Designing a minibinder against an AraC family transcription regulator

The starting design is a helical minibinder of 91 residues, and the modelling cannot say with confidence how it sits on its target, an AraC family transcription regulator.

Target sequence: MLQENHLSLVCALSKWVETHLGRVIHLEELAAYSGYSLWHMQKIFKEVTGISLGKYIRERRLAGAVYQLRSSDTSIFDIALDFGFGSQSHFTYMFRKRYGITPYDFRQNTAIDLNIVPPLYSIQQKLA

Starting binder sequence: MTREELIDKLYEEFANVSKDMILDWLDDNGVPPRTQRAVMKDYRDFVKSGDRSYEAFERFIEKEGRRVEGFPEDFFLEQYQKYLDFLDSLR

Predicted starting complex, target first:
């Protein structure tokens, strides 16, 4: 049984992450926001969610890029920078590694649907 | 649970968090899979050694700093020292 304050922490961290996807996220800053030590915050996050906080952040950045690739004509270079990747080549590498297809090919092939990791707070909103 | 058993449990939890943080950093920075496996093998060897000293961890970190450009040695060393200080405070 998950503790109510652990679920609340994870929800708050998920919301914070969503507003910071385009920034460098310093884990100590996030821990200060949470009110927990760095290692407690990350331990709790993984216990509740099954994945590390760092992996969750990466998944959300890629998911944001997935949306932008289909909803805009923003260049792949600009999308990579908008979502906190250091370069287009690193973004393309991570995107292909995660989804099996390049950002360019995904944008061009509108029939392809990718299995993104949704924001964790949105899962709680669907469960009424 | 004895105090020593608690300290061992807390260290094991920290070691798992540290493992995740190292692996996530390597992934986020595009480190090739073969290099990631080498770093993580060295980390597992460090943990299995039973030597929890700052100096043993420092040797691991410095080795990986030579292997991986831009590896954040100071960050991991600082977090390790802070956690050792926390465990010492429980004694």
């Amino acid at each position: 049984m998950l503790q109510e304050n652990h679920l609340s922490l994870v929800c708050a961290l998920s919301k914070w992450v969503e507003t910071h996807l385009g920034r460098v996220i310093h884990l100590e800053e996030l821990a200060a926001y949470s009110g927990y030590s760095l290692w407690h915050m990350q331990k709790i996050f993984k216990e509740v969610t099954g994945i590390s906080l760092g992996k969750y952040i990466r998944e959300r950045r890629l998911a944001g890029a997935v949306y932008q690739l289909r909803s805009s004509d923003t260049s792949i270079f600009d999308i990579a920078l908008d979502f906190g990747f250091g370069s287009q080549s690193h973004f393309t590498y991570m995107f292909r590694k995660r989804y099996g297809i390049t950002p360019y090919d995904f944008r061009q092939n509108t029939a392809i649907d990718l299995n993104i990791v949704p924001p964790l707070y949105s899962i709680q909103q669907k469960l009424a | 649970m004895t105090r020593e058993e608690l300290i061992d449990k807390l260290y094991e939890e920290f070691a798992n968090v540290s493992k995740d943080m190292i692996l996530d950093w390597l992934d986020d920075n595009g480190v090739p899979p073969r290099t990631q496996r080498a770093v993580m093998k060295d980390y597992r060897d460090f943990v299995k050694s039973g030597d929890r000293s700052y100096e043993a961890f420092e040797r691991f970190i410095e080795k990986e700093g030579r292997r991986v450009e831009g590896f954040p040695e100071d960050f991991f060393l600082e977090q390790y020292q802070k956690y050792l200080d926390f465990l010492d405070s429980l004694r």

Every structure and every verdict on binding here comes from computation, not from experiment. Each variant is made from the best design so far, called the template, and is compared with it. Mutations are always in the binder, and target residues are identified as such.

1. What happens with glutamate in place of Asp24, threonine in place of Asp28 and isoleucine in place of Tyr83? Predicted affinity falls. The first two mutations lie in helix 1 and the third in helix 4. Neither design has a reliable pose, so contacts cannot explain the loss, and the start remains the template.

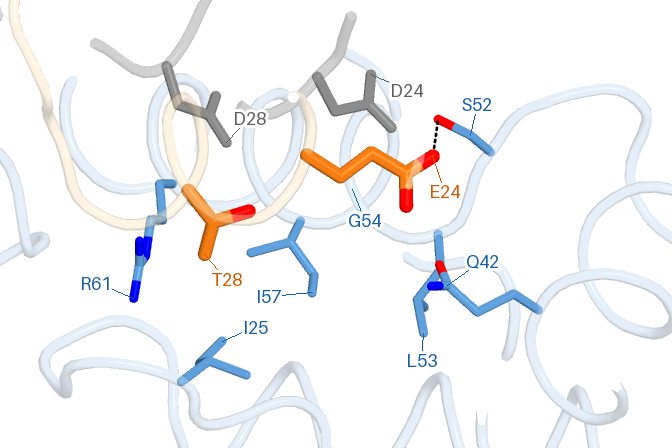
Glutamate in place of Asp24 and threonine in place of Asp28 near target Ser52, Gly54 and Arg61, with old side chains gray, new ones orange and target residues blue. Here and below, any dashes link polar atoms that lie close in one sampled model; some don't hold up in repeat predictions, and the text doesn't count them.

2. Does methionine in place of Tyr83 make a difference? Predicted affinity stays about level. A flexible, nonpolar side chain replaces an aromatic ring in helix 4, but the binder's placement remains uncertain. The mutation is not kept.

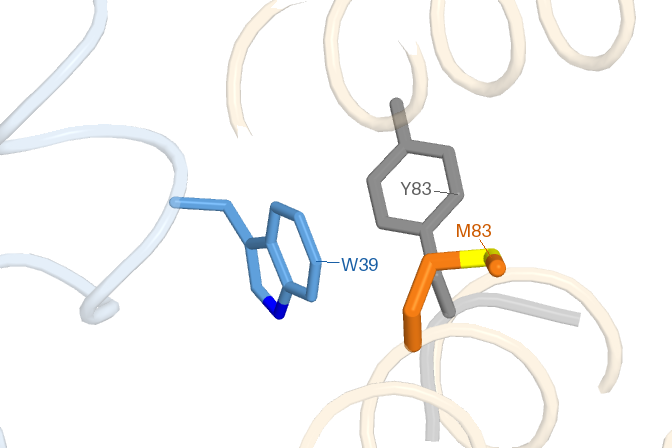
Methionine in place of Tyr83, beside target Trp39.

3. How does serine in place of Phe75 fare? It is expected to hurt. Helix 4 trades a large hydrophobic ring for a small polar group, though without a dependable pose no particular contact can be blamed. Phe75 stays.

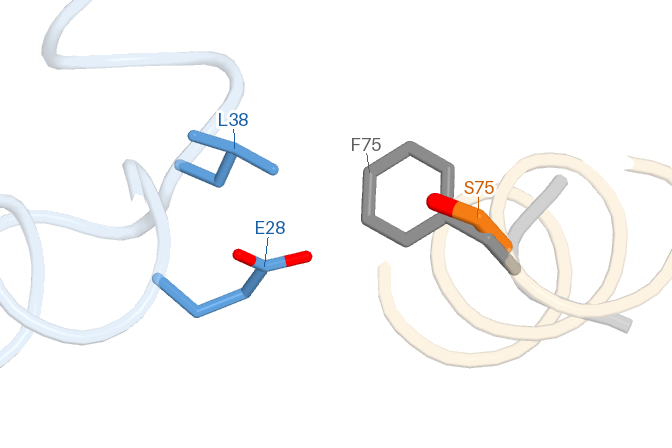
Serine in place of Phe75, with target Glu28 and Leu38.

4. What about histidine in place of Tyr83? Predicted affinity rises, and this variant becomes the template. The binder now takes a definite pose, with His83 resting against target Trp39. Since methionine made no difference here, a compact polar ring may suit the spot beside the indole better than either a flexible chain or the larger tyrosine.

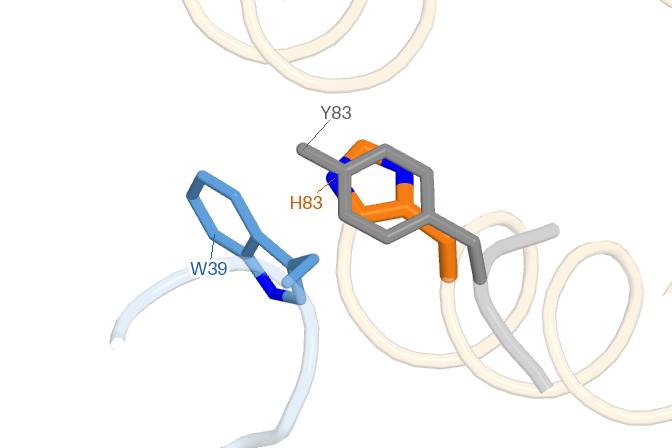
Histidine in place of Tyr83, beside target Trp39.

5. What follows from glutamine in place of Asp27, tryptophan in place of Asp28 and arginine in place of Glu78? Predicted affinity increases, and all three are carried forward. In helix 1, Gln27 gives up salt bridges to target Arg58 and Lys97, but still lies against Arg58 and hydrogen-bonds to it. Trp28 exchanges a salt bridge to target Arg58 for packing across target Arg58, Arg61, Gly84, Phe85 and Met94, plus a backbone hydrogen bond to His90. In helix 4, Arg78 turns a like-charge encounter with target Glu28 into a salt bridge. This variant alone cannot divide the credit.

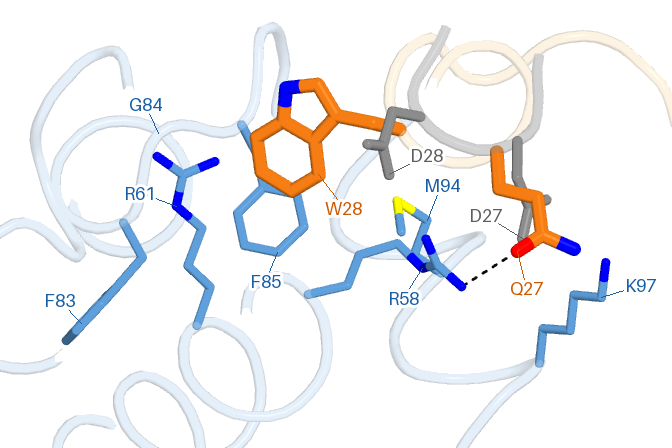
Tryptophan in place of Asp28 and glutamine in place of Asp27, with target Arg58, Arg61, Met94 and Lys97.

6. What do glutamine in place of Asp24 and glutamate in place of Trp28 do? Predicted affinity falls steeply, and the pose becomes uncertain. In the template, Asp24 hydrogen-bonds to target Ser52, touches Gly54 and pairs with the charge of Arg58. Losing that pairing, the broad surface of Trp28, or both could be responsible. Neither mutation is kept.

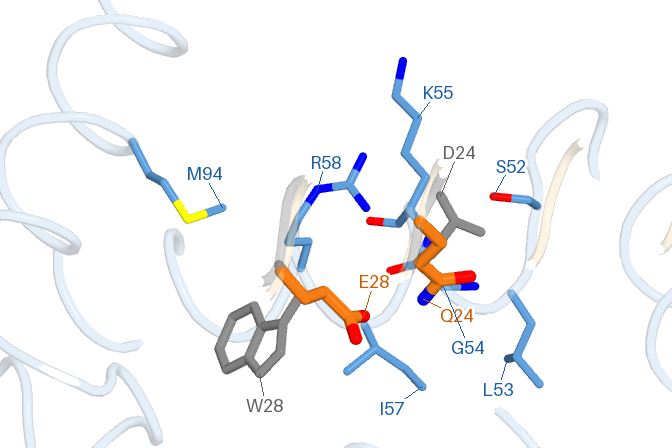
Glutamate in place of Trp28 and glutamine in place of Asp24, laid onto the template's pose near target Ser52, Gly54 and Arg58.

7. How do aspartate in place of Gln27, aspartate in place of Trp28 and leucine in place of Val47 compare? Predicted affinity is essentially unchanged, and the template stands. Both aspartates regain their salt bridges to target Arg58, and Asp27 also reaches target Lys97. Position 47, in helix 2, makes no lasting target contact either way. Charge pairing thus seems able to stand in for tryptophan packing, which suggests that Arg78 supplies much of the gain in variant 5.

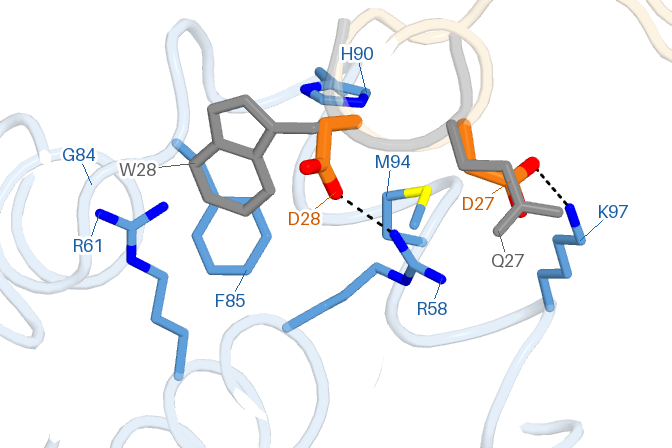
Aspartate in place of both Trp28 and Gln27, with target Arg58, Met94 and Lys97.

8. What comes of serine in place of Asp24, tyrosine in place of Trp28 and aspartate in place of Phe75? Together they are expected to hurt badly, and none is kept. No clear pose survives. Two helix 1 contacts with target Arg58 are altered, while a negative charge replaces the ring that lay against target Glu28 and Leu38. Any of the three could contribute.

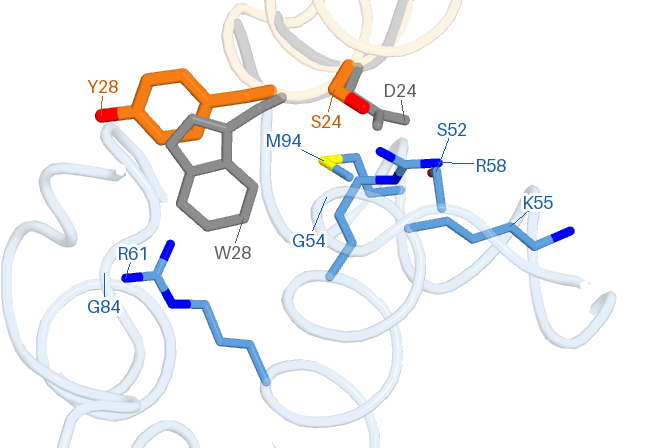
Tyrosine in place of Trp28 and serine in place of Asp24, laid onto the template's pose near target Ser52, Arg58 and Met94.

9. What is the effect of methionine in place of Asp20 and glutamate in place of Met21? Predicted affinity decreases sharply, so the template holds. Asp20 had touched target Ser52 and formed a salt bridge with Lys46, while Met21 leaned on target Gln42. The variant cannot be placed reliably, perhaps because its acidic and nonpolar side chains now face mismatched partners.

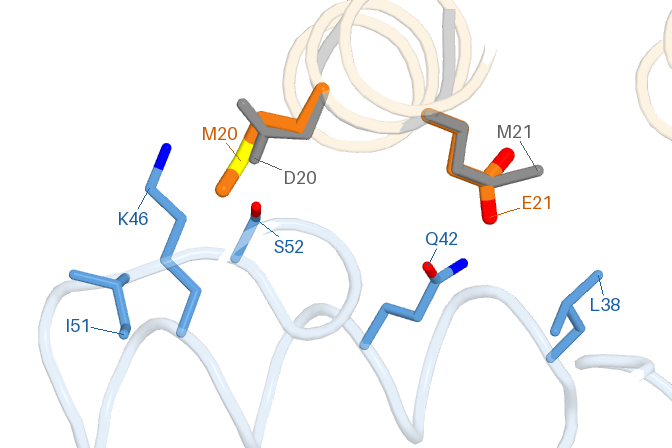
Glutamate in place of Met21 and methionine in place of Asp20, laid onto the template's pose near target Gln42, Lys46 and Ser52.

10. And isoleucine in place of Trp28? Predicted affinity falls a long way, and the binder loses its defined pose. A short, branched side chain probably cannot span the target patch from Arg58 to Met94, nor can it form the salt bridge that aspartate offers. Trp28 stays.

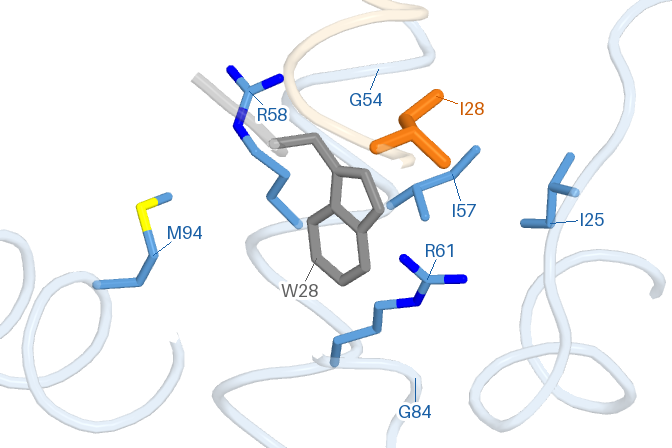
Isoleucine in place of Trp28, with target Arg58, Arg61, Gly84 and Met94.

11. Where do threonine in place of Met21 and lysine in place of Phe75 lead? Predicted affinity decreases greatly, leaving the template as it was. Two nonpolar side chains turn polar, one that met target Gln42 and one that covered target Glu28 and Leu38. Lost packing is a plausible cause, but the new pose is too uncertain to show it.

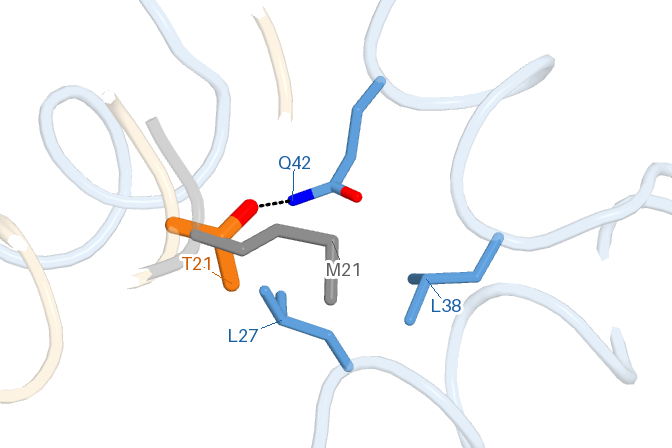
Threonine in place of Met21, with target Leu27, Leu38 and Gln42.

12. What happens with tyrosine in place of Glu13 and leucine in place of both Trp28 and Asn29? This set is expected to hurt severely and is dropped. In the template, Glu13 lies against target Lys43 and Asn29 only grazes target His90, whereas Trp28 makes extensive contact. With no trustworthy pose for the variant, their shares cannot be separated.

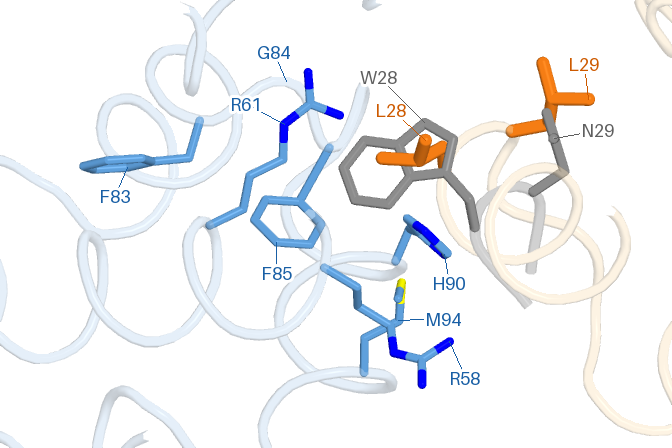
Leucine in place of both Trp28 and Asn29, with target Arg58, His90 and Met94.

13. What does leucine in place of Trp28 do on its own? Predicted affinity again falls steeply, with no settled pose, and tryptophan is retained. This mutation alone could therefore account for the previous result. Like isoleucine, leucine is hydrophobic but lacks both the reach of tryptophan and the charge of aspartate.

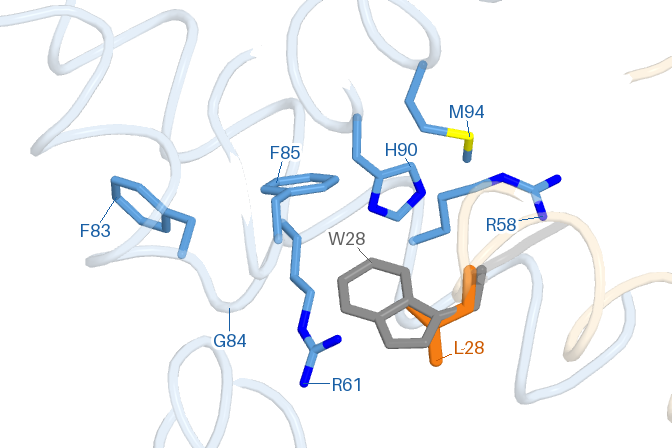
Leucine in place of Trp28, with target Arg58, Arg61, Phe85 and Met94.

14. How about alanine in place of Val17 with phenylalanine in place of Trp28? A large decrease in predicted affinity follows, and neither is kept. Val17 had nestled among target Trp39, Gln42 and Lys43. Both mutations shrink a packing side chain, which may explain why the pose is no longer clear, but phenylalanine cannot be judged separately.

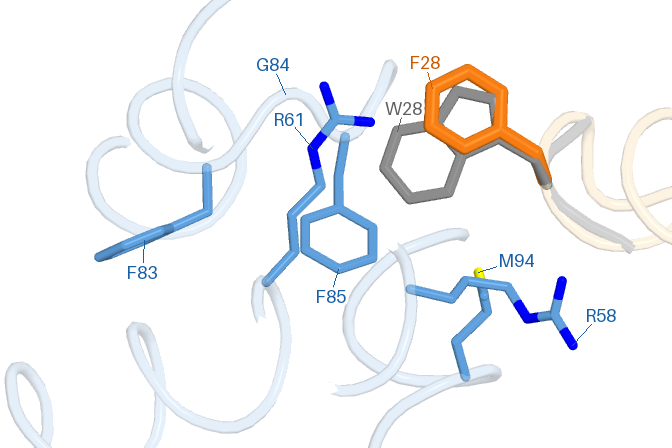
Phenylalanine in place of Trp28, laid onto the template's pose near target Arg58, Phe85 and Met94.

15. Does glutamate in place of Asn16 matter? Predicted affinity rises sharply, and the variant becomes the template. Neither side chain holds a steady target contact in this comparison, so the contacts do not explain the gain. One possibility is that extra negative charge on helix 1 complements the target's nearby lysines.

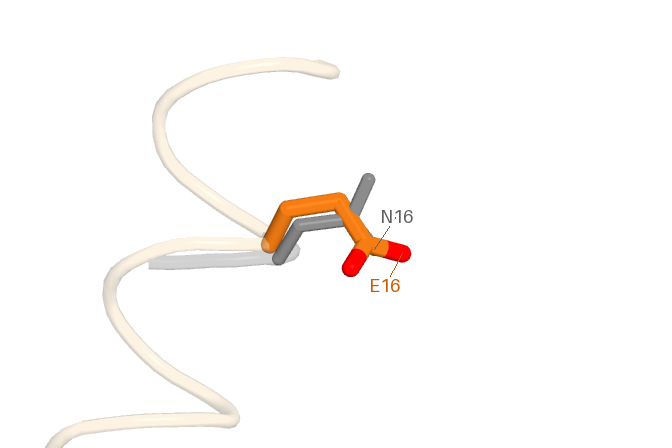
Glutamate in place of Asn16, with no target residue close enough to be drawn.

16. What results from isoleucine in place of Gln27 and tyrosine in place of Phe86? The pair is expected to help, and both join the template. Ile27 loses the hydrogen bond to target Arg58 but keeps the packing, and neighboring Trp28 gains contact with target Met94 relative to variant 15. In helix 4, Tyr86 gives up a faint contact with target Trp39. A snugger fit around positions 27 and 28 is plausible, though neither mutation is isolated.

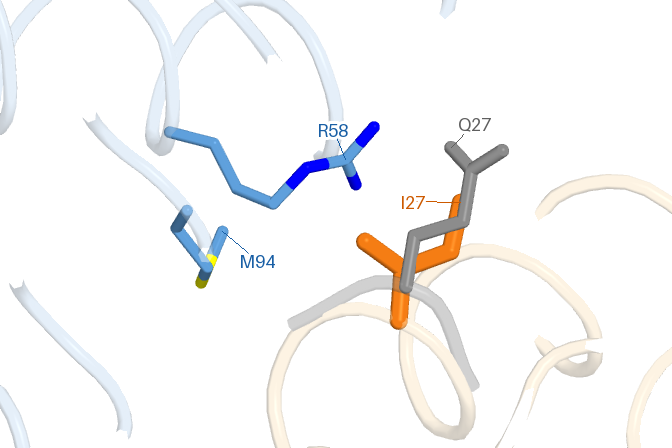
Isoleucine in place of Gln27, with target Arg58 and Met94.

17. How do alanine in place of Asp20, serine in place of Gly30 and leucine in place of Phe75 fare? Predicted affinity falls heavily, and the template is unchanged. Alanine cannot form the salt bridge to target Lys46, and leucine offers target Glu28 and Leu38 no flat ring. Gly30, in a loop, had only brushed target His90. The pose becomes unreliable, and no single cause can be assigned.

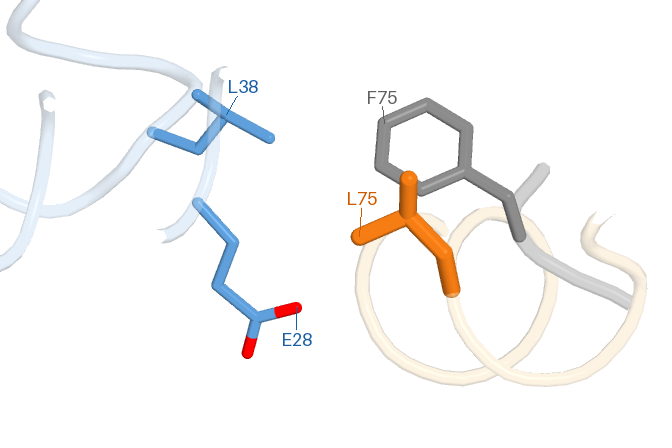
Leucine in place of Phe75, with target Glu28 and Leu38.

18. What about asparagine in place of Phe75? It is expected to hurt a great deal, so Phe75 stays. Asn75 loses touch with target Glu28 and Leu38, and the effects spread. Binder Lys82 loses its salt bridge to target Glu28, and His83 leaves target Trp39, which now meets binder Ser18, Met21 and Gln79. The phenyl ring appears to hold helix 4 in position.

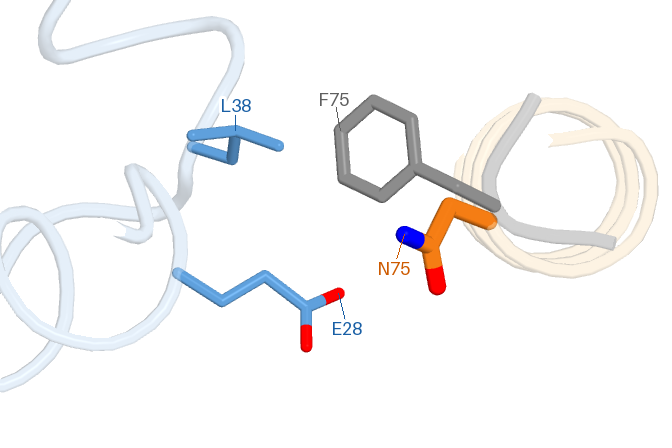
Asparagine in place of Phe75, with target Glu28 and Leu38.

19. What do asparagine in place of Glu16 and leucine in place of Ile27 do? Predicted affinity decreases steeply, and neither is kept. In this template Glu16 does form a salt bridge with target Lys46, which Asn16 loses, while Leu27 still rests on target Arg58. Read alongside variant 15, this points to the lost charge as the likelier cause.

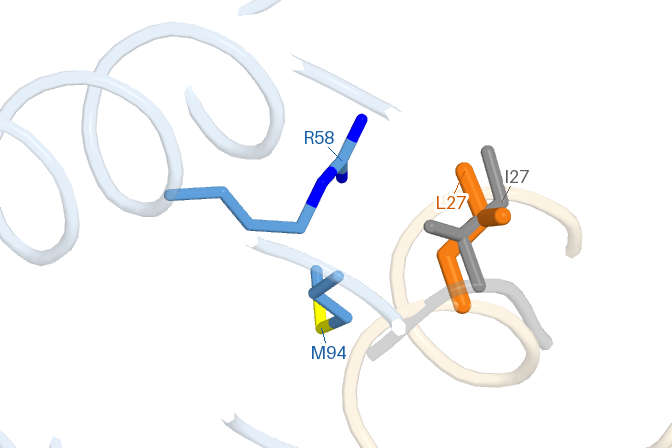
Leucine in place of Ile27, with target Arg58 and Met94.

The best design overall is variant 16, with a confidently modelled interface and far higher predicted affinity than the start. It carries Glu16, Ile27, Trp28, Arg78, His83 and Tyr86.

Final binder sequence: MTREELIDKLYEEFAEVSKDMILDWLIWNGVPPRTQRAVMKDYRDFVKSGDRSYEAFERFIEKEGRRVEGFPEDFFLRQYQKHLDYLDSLR

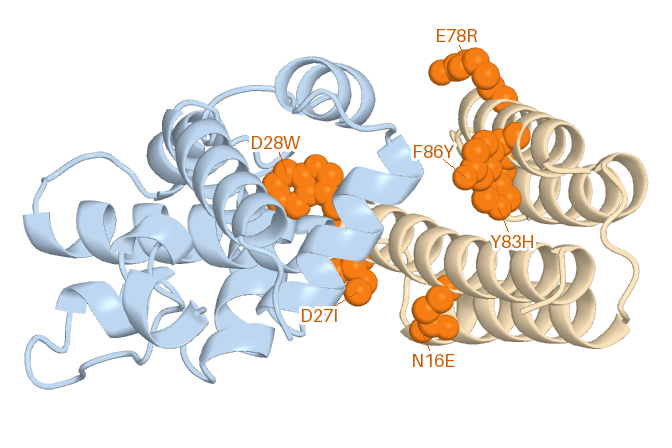
The whole final complex, with the target pale blue, the binder pale orange and the side chains that differ from the start as orange spheres.

The predictions favor a binder that meets this target with two helices. Along helix 1, they favor acidic residues facing the target's positive charges: Glu16 and Asp20 toward Lys46, and Asp24 toward Arg58. Between these, nonpolar Val17 and Met21 cover the target surface around Leu38, Trp39 and Gln42. Of these five positions, only 16 is tested alone. Position 28 does well with tryptophan spread across target Arg58, Arg61, Phe85 and Met94, with Ile27 alongside, although paired aspartates at 27 and 28 roughly match the earlier glutamine and tryptophan.

Along helix 4, the predictions favor phenylalanine at 75 against target Glu28 and Leu38, positive side chains at 78 and 82 paired with target Glu28, and histidine at 83 against target Trp39. They disfavor leucine or isoleucine at 28, small polar residues at 75, and combinations that strip the charge from positions 16, 20 or 24.